# Side-chain swaps in a minibinder against a Lactococcus iron chaperone

This site on a Lactococcus iron chaperone poses a mixed chemical problem: hydrophobic side chains lie among acidic ones, so a binder has to cover the greasy parts without stranding nearby charges. The starting design is a 65-residue minibinder that approaches it with two helices. All structures and binding effects here are computed, not measured.

Target: MTAEDYYATLDSSQDPHVLALRKLIMENAQVEELIAWSMPTFKLKATGKNFLSIKATKKFVSLYIFQDKGGDSVQQEIIFDTFKDYAPSTGGGGQMITVRFDYKKNLPEQLLKDFIQFQVKAVTEK

Starting binder: SKEEEEIKALIELLRVAMRLLKIVLEQAKKAKTEKDKKEVRRNLRIVPDYVIMRYRNIIREAEKQ

Co-folded model of the target and the binder:
């Protein structure tokens, strides 16, 4: 399965949010897109590590935000505060935070753009 | 009023900033290795960057009105 195959499976209720989220990621980070866990996964070119993943469900699109092993309480607090209205939760044994964007609500495109740019800087700086 | 809601959002941002810096302060008190110290220095850059991002979001929302 290619990433294009994944996006071709979306219906008209999903397309606007999922494709807008993909576009926001591709435009605001230097990433390689691949399929992992049967979903589009974006690796940062600068680090070679997983940065974000997208999962389209029937009612919402999930954005998975990857964290370094062990979790950083500052990074976690920032992500939970940024996306407090988008049902944030920890997953993958603390390795990622999931946020969710309901298809019936506007995608917060400016917030997402700003966060992606912030997060790229945060994970690439030493 | 719209002004009151903007001021409340800015006050909440300052509360978040203080909470984040308190976390970093505790990390600094416990930092023993060079890895620990590097993480503290990184967070000292990250927290202001986050505050600036959220401030801009608040101003943009206020201007939509």
């Amino acid at each position: 399965m290619t990433a294009e195959d994944y996006y071709a499976t979306l219906d008209s209720s999903q397309d606007p949010h999922v494709l807008a989220l993909r576009k926001l990621i591709m435009e605001n980070a230097q990433v390689e897109e691949l399929i992992a866990w049967s979903m589009p996964t974006f690796k940062l070119k600068a680090t070679g590590k997983n940065f974000l993943s997208i999962k389209a469900t029937k009612k919402f699109v999930s954005l998975y935000i990857f964290q370094d092993k062990g979790g950083d309480s500052v990074q976690q607090e920032i992500i939970f505060d940024t996306f407090k209205d988008y049902a944030p939760s920890t997953g993958g044994g603390g390795q990622m935070i999931t946020v969710r964007f309901d298809y019936k609500k506007n995608l917060p495109e400016q917030l997402l753009k700003d966060f992606i740019q912030f997060q790229v800087k945060a994970v690439t700086e030493k | 009023s719209k002004e009151e809601e903007e001021i409340k959002a800015l006050i909440e941002l300052l509360r978040v900033a203080m909470r984040l810096l308190k976390i970093v302060l505790e990390q600094a008190k416990k930092a023993k290795t060079e890895k620990d110290k590097k993480e503290v220095r990184r967070n000292l850059r990250i927290v202001p960057d986050y505050v600036i991002m959220r401030y801009r979001n608040i101003i943009r929302e206020a201007e939509k009105q």

Each trial is compared with the template, the best design so far. Swapped residues always belong to the binder.

## Trial 1: L20N and M53R

L20, on helix 1, packs against target E77 and I78, while M53, on helix 2, lies against target D114 and F118. Were the binder to take on both swaps, the predicted result would be a large loss of binding. No reliable pose emerges. Making both hydrophobic contacts polar probably undermines the interface.

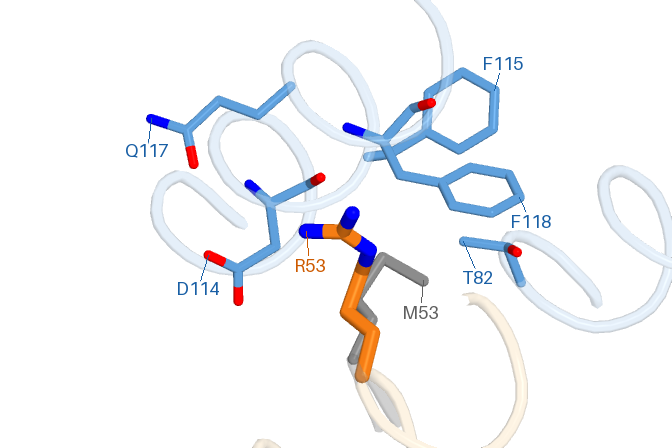
M53R laid onto the starting pose near target D114, F115 and F118, with the old side chain gray, the new one orange and target residues blue. Dashes in these pictures mark polar contacts in a single prediction; the text counts only contacts that most of the models share.

## Trial 2: I23Y and R45F

I23, on helix 1, touches target V74. R45, on helix 2, forms a salt bridge with target E125 and hydrogen-bonds to the K126 backbone. This variant's modelled binding is weaker than the template's. Y23 adds target S73, but F45 finds no lasting partner, so the lost polar contacts may be the cost.

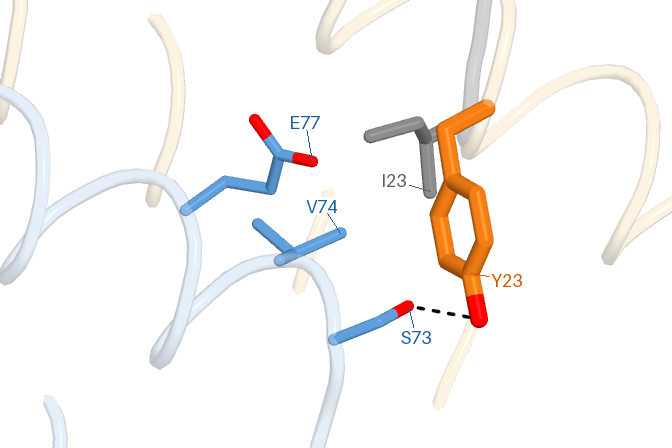
I23Y beside target S73, V74 and E77.

## Trial 3: K38E and M53F

K38, on helix 2, rests against target K126, and M53 against D114 and F118. After these swaps, predicted affinity is about the same. E38 loses its contact, while F53 also reaches target L111 and F115. The hydrophobic patch apparently accepts a ring, without net gain here.

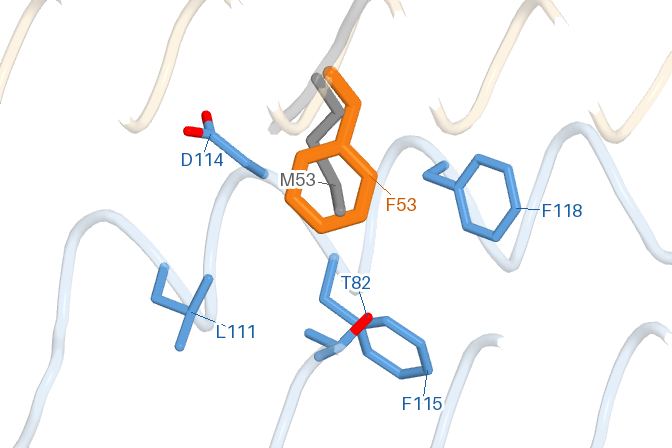
M53F among target L111, D114, F115 and F118.

## Trial 4: R19T and Y50F

R19, on helix 1, pairs with target E77. Y50, on helix 2, packs against target I78, D81 and F118 and hydrogen-bonds to D81 and T82. These swaps are predicted to roughly preserve affinity. T19 drops the salt bridge and F50 keeps only the packing, suggesting that the ring matters more than its hydroxyl.

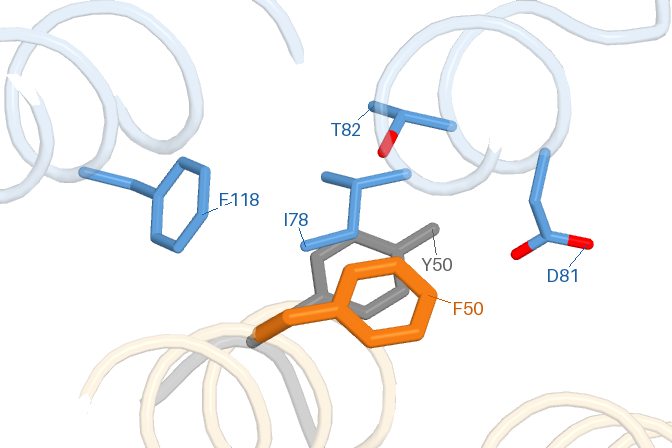
Y50F with target I78, D81, T82 and F118.

## Trial 5: E39D and Y50P

E39, on helix 2, sits near the like-charged target D72, and Y50 spans I78 and F118. What this pair does, basically, is sharply reduce predicted binding. The model gives no trustworthy pose. Proline is the likelier cause, since it removes the ring and disrupts helical hydrogen bonding.

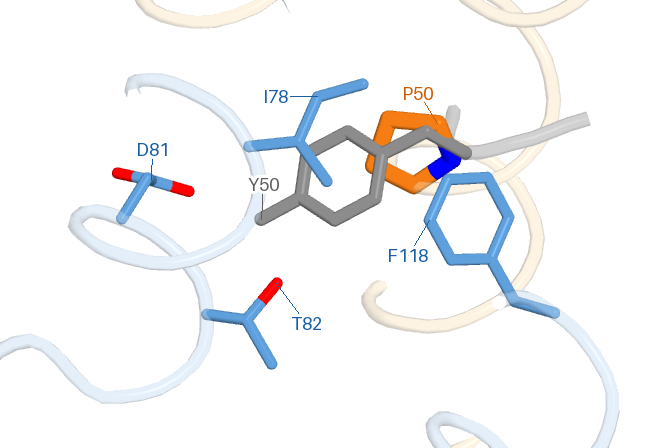
Y50P with target I78, D81, T82 and F118.

## Trial 6: E39D and N57Y

E39 again starts near target D72, while N57, on helix 2, hydrogen-bonds to target D114. With both swaps, the expected result is an improvement in binding. Y57 packs against target Q110 and L111, the shorter D39 no longer crowds D72, and binder N43 gains a hydrogen bond to D72. Added packing and eased repulsion could both contribute. This becomes the template.

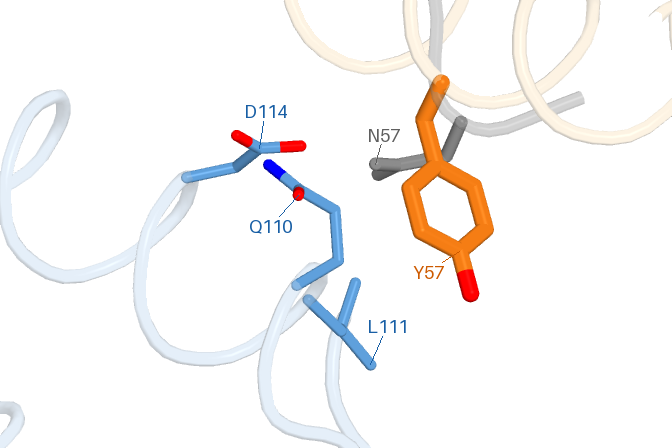
N57Y near target Q110, L111 and D114.

## Trial 7: R45Q and Y50R

R45 now holds target E125 by a salt bridge and a backbone hydrogen bond, and Y50 covers I78 and F118. Computed binding for this variant is far weaker than the template's. Q45 loses contact. R50 keeps the packing and pairs with target D81, but the T82 hydrogen bonds and binder R54's bridge to D81 vanish. The new charge may just displace an existing partner.

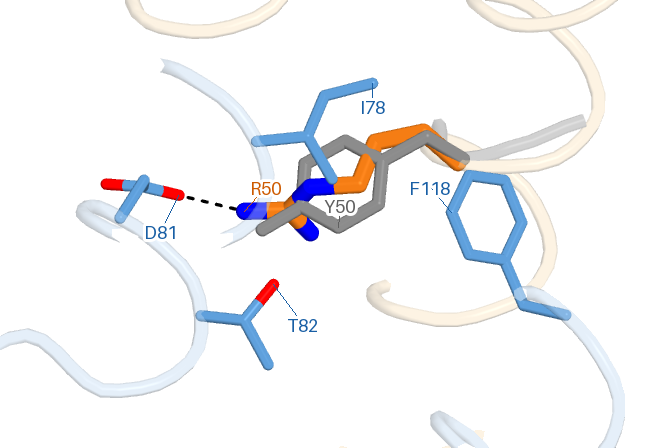
Y50R with target I78, D81, T82 and F118.

## Trial 8: I46W and Y50F

I46, on helix 2, packs against target F118 and A122, next to Y50 on I78 and F118. After these swaps, predicted affinity is lower. W46 leaves F118 for target G71 and Q75 while keeping A122, and F50 lacks the hydrogen bonds. Since Y50F was tolerated earlier, tryptophan's bulk is the stronger suspect.

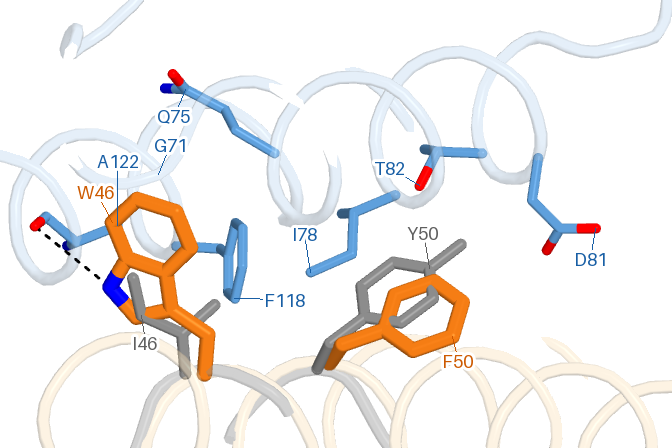
I46W and Y50F with target Q75, I78, F118 and A122.

## Trial 9: R45V and V47I

R45 engages target E125 and K126, while its helix 2 neighbor V47 only grazes V74. The swaps are predicted to reduce affinity. I47 now packs against V74, and V45 touches E125 without any polar bond. The extra packing probably cannot repay the lost salt bridge.

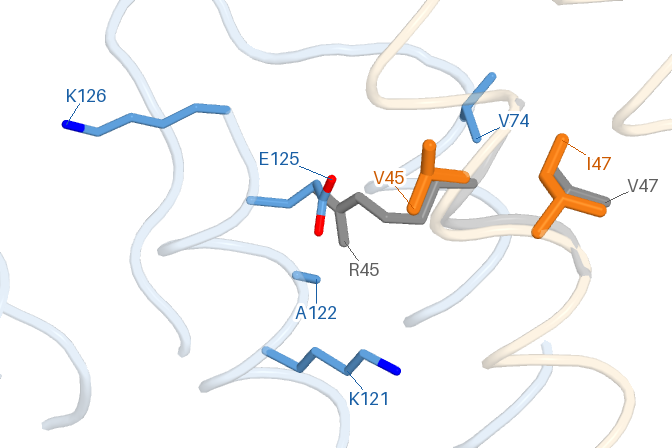
R45V and V47I with target V74, E125 and K126.

## Trial 10: I46L and Y50W

I46 contacts target F118 and A122, and Y50 contacts I78, D81, T82 and F118. This pair basically leaves modelled binding as it was. L46 keeps both partners and adds target Q75, while W50 retains the packing and hydrogen bonding to T82. Both seem to conserve the necessary chemistry, although binder R54 loses its bridge to D81.

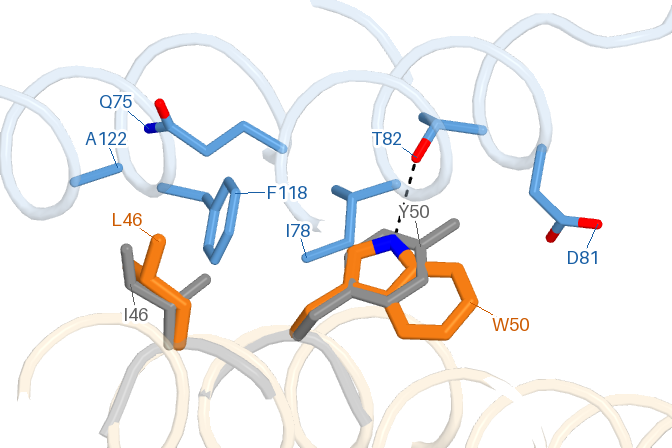
Y50W and I46L with target I78, T82, F118 and A122.

## Trial 11: K38I and R54P

K38 lies near the like-charged target K126, and R54, on helix 2, pairs with target D81. Were both swaps made, the predicted loss of binding would be large. No dependable pose is found. Because that salt bridge was expendable in trial 10, helix distortion by proline is the more plausible explanation.

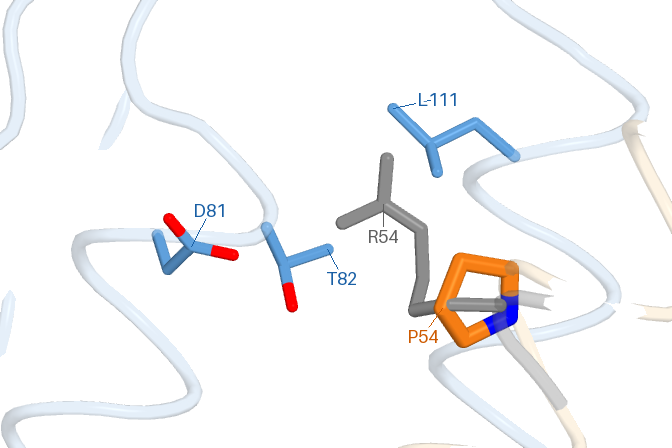
R54P near target D81, T82 and L111.

## Trial 12: L20I and R45W

L20 covers target E77 and I78, and R45 holds E125. This variant is expected to bind more weakly than the template. I20 trades I78 for V74, W45 merely brushes target K126, and binder I23 loses V74. Either the altered branching at 20 or the missing charge at 45 could be responsible.

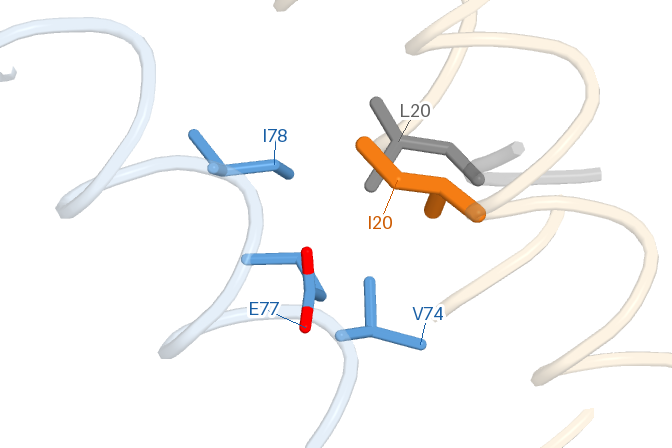
L20I with target V74, E77 and I78.

## Trial 13: L20W and R45I

The same residues start on target E77 and I78 (L20) and E125 and K126 (R45). After these swaps, computed affinity is much lower. W20 extends to target D81, binder R54 loses its bridge there, and I45 only packs against E125. Crowding at 20 may compound the lost charge.

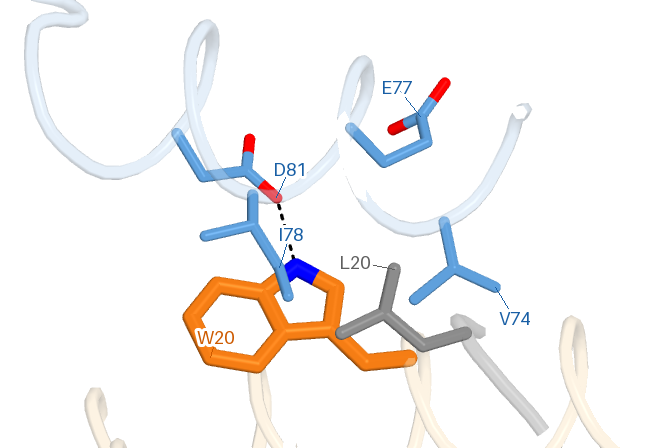
L20W with target E77, I78 and D81.

## Trial 14: V24M and Y50D

V24, on helix 1, skims target V74, and Y50 bonds to D81 and T82. The swaps are predicted to reduce affinity greatly. M24 gains nothing, while D50 still touches target I78 and F118 but loses the hydrogen bonds. A carboxylate on hydrophobic surface, close to acidic D81, is probably costly.

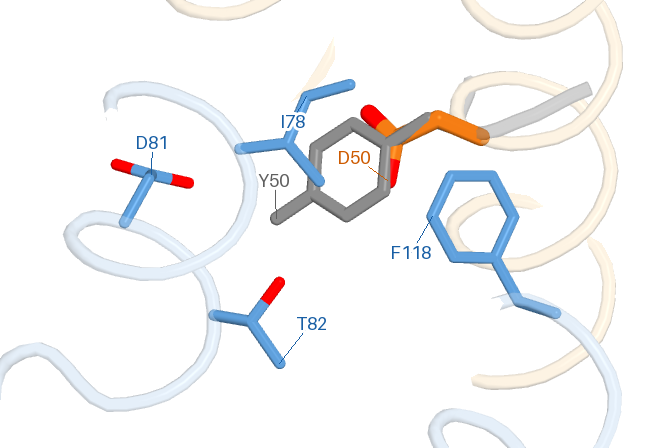
Y50D with target I78, D81, T82 and F118.

## Trial 15: K8E and I23M

K8, on helix 1, has no persistent target contact, and I23 packs against target V74 and E77. What this pair does is boost predicted binding. M23 adds target S73, and binder V24, I46 and Y50 pick up packing on V74, Q75 and D81, respectively. Flexible methionine may let the helices settle closer. E8 stays off the interface, though an indirect effect is possible. This becomes the template.

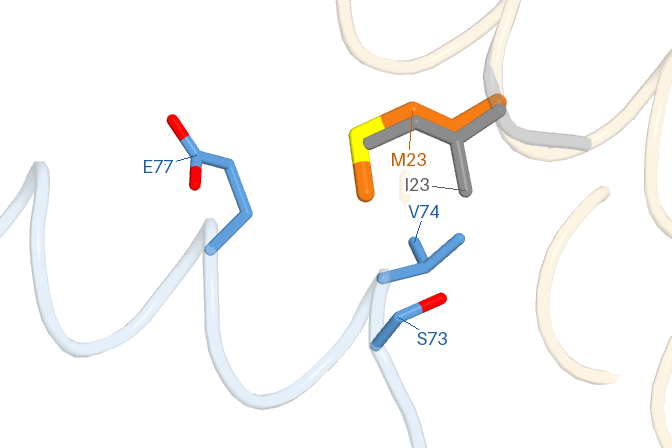
I23M with target S73, V74 and E77.

## Trial 16: Y50R and R54Q

Y50 and R54 both engage target D81, by hydrogen bond and salt bridge. With these swaps, the expected result is a loss of binding. R50 takes over the salt bridge and still touches target I78, T82 and F118, while Q54 disengages. Even without a competing arginine, R50 seems a poor substitute for a ring.

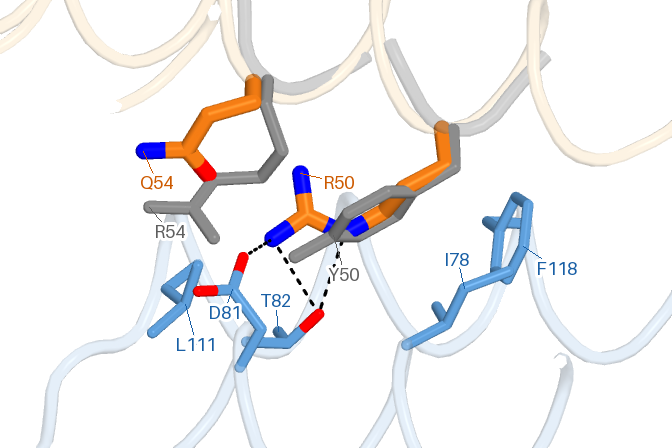
Y50R and R54Q with target I78, D81, T82 and F118.

## Trial 17: M23T and R42L

M23 spans target S73, V74 and E77, while R42, on helix 2, lightly touches A122, E125 and nearby residues. This variant's modelled binding is weaker than the template's. T23 keeps V74 and hydrogen-bonds to E77 but loses S73, and L42 remains marginal. Threonine may simply be too short.

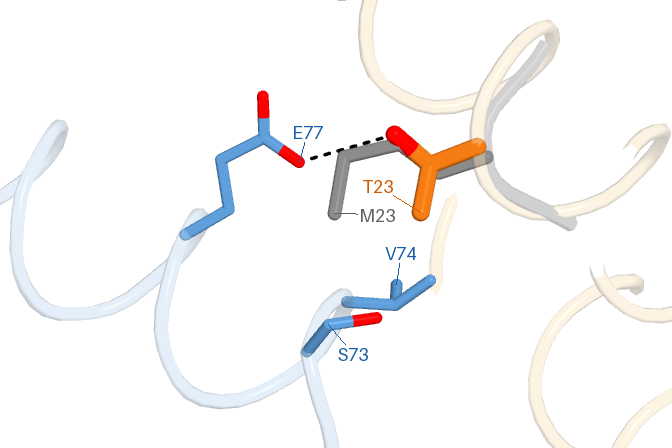
M23T with target S73, V74 and E77.

## Trial 18: M23F and V24I

M23 and V24 share target V74, with M23 also on S73 and E77. After these swaps, predicted affinity is far lower. Both new residues keep V74, but F23 loses E77, binder Q27 loses its hydrogen bond to S73, and Y50 its bond to the T82 backbone. The combined bulk may shift the pose.

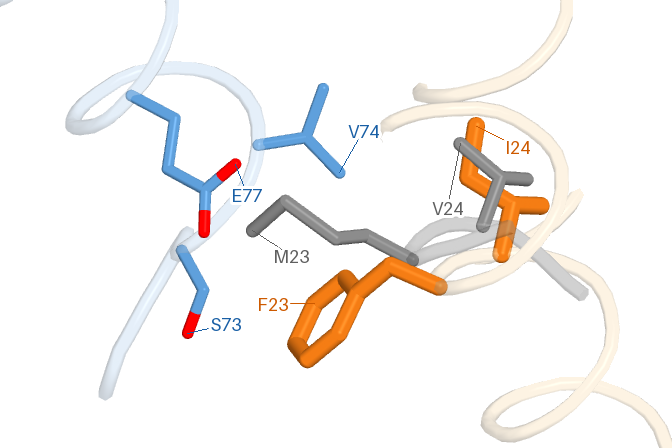
M23F and V24I with target S73, V74 and E77.

## The best design

The trial 15 design, carrying K8E, I23M, E39D and N57Y, is the best overall. It is predicted to bind far better than the start, with a confidently modelled interface.

Final binder: SKEEEEIEALIELLRVAMRLLKMVLEQAKKAKTEKDKKDVRRNLRIVPDYVIMRYRYIIREAEKQ

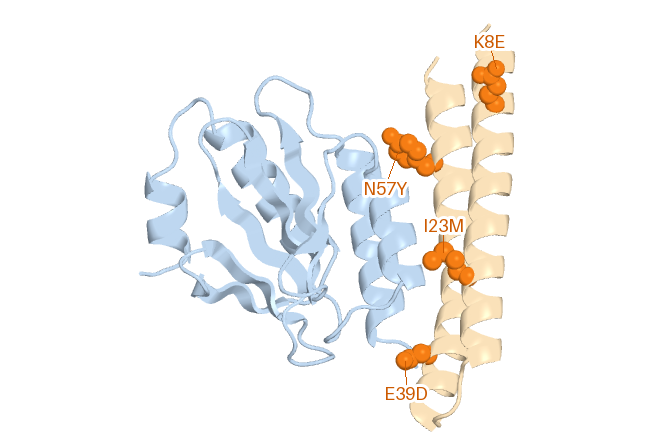
The final complex, target pale blue and binder pale orange, with side chains that differ from the start as orange spheres.

## What this target wants

The predictions favor a hydrophobic center over target V74, I78 and F118. On the binder, that means leucine at 20, flexible methionine at 23, isoleucine or leucine at 46, an aromatic ring at 50, and methionine or phenylalanine at 53.

At the edges, they favor arginine at 45 for target E125, since every variant replacing it fares worse. Tyrosine at 57, against target Q110 and L111, is favored together with aspartate at 39. The salt bridges from binder R19 and R54 look more negotiable.

The predictions disfavor proline in helix 2, charge at 50 or 53, tryptophan at 20 or 46, and rings at 23. Because every trial pairs its swaps, these preferences for individual positions remain inferences.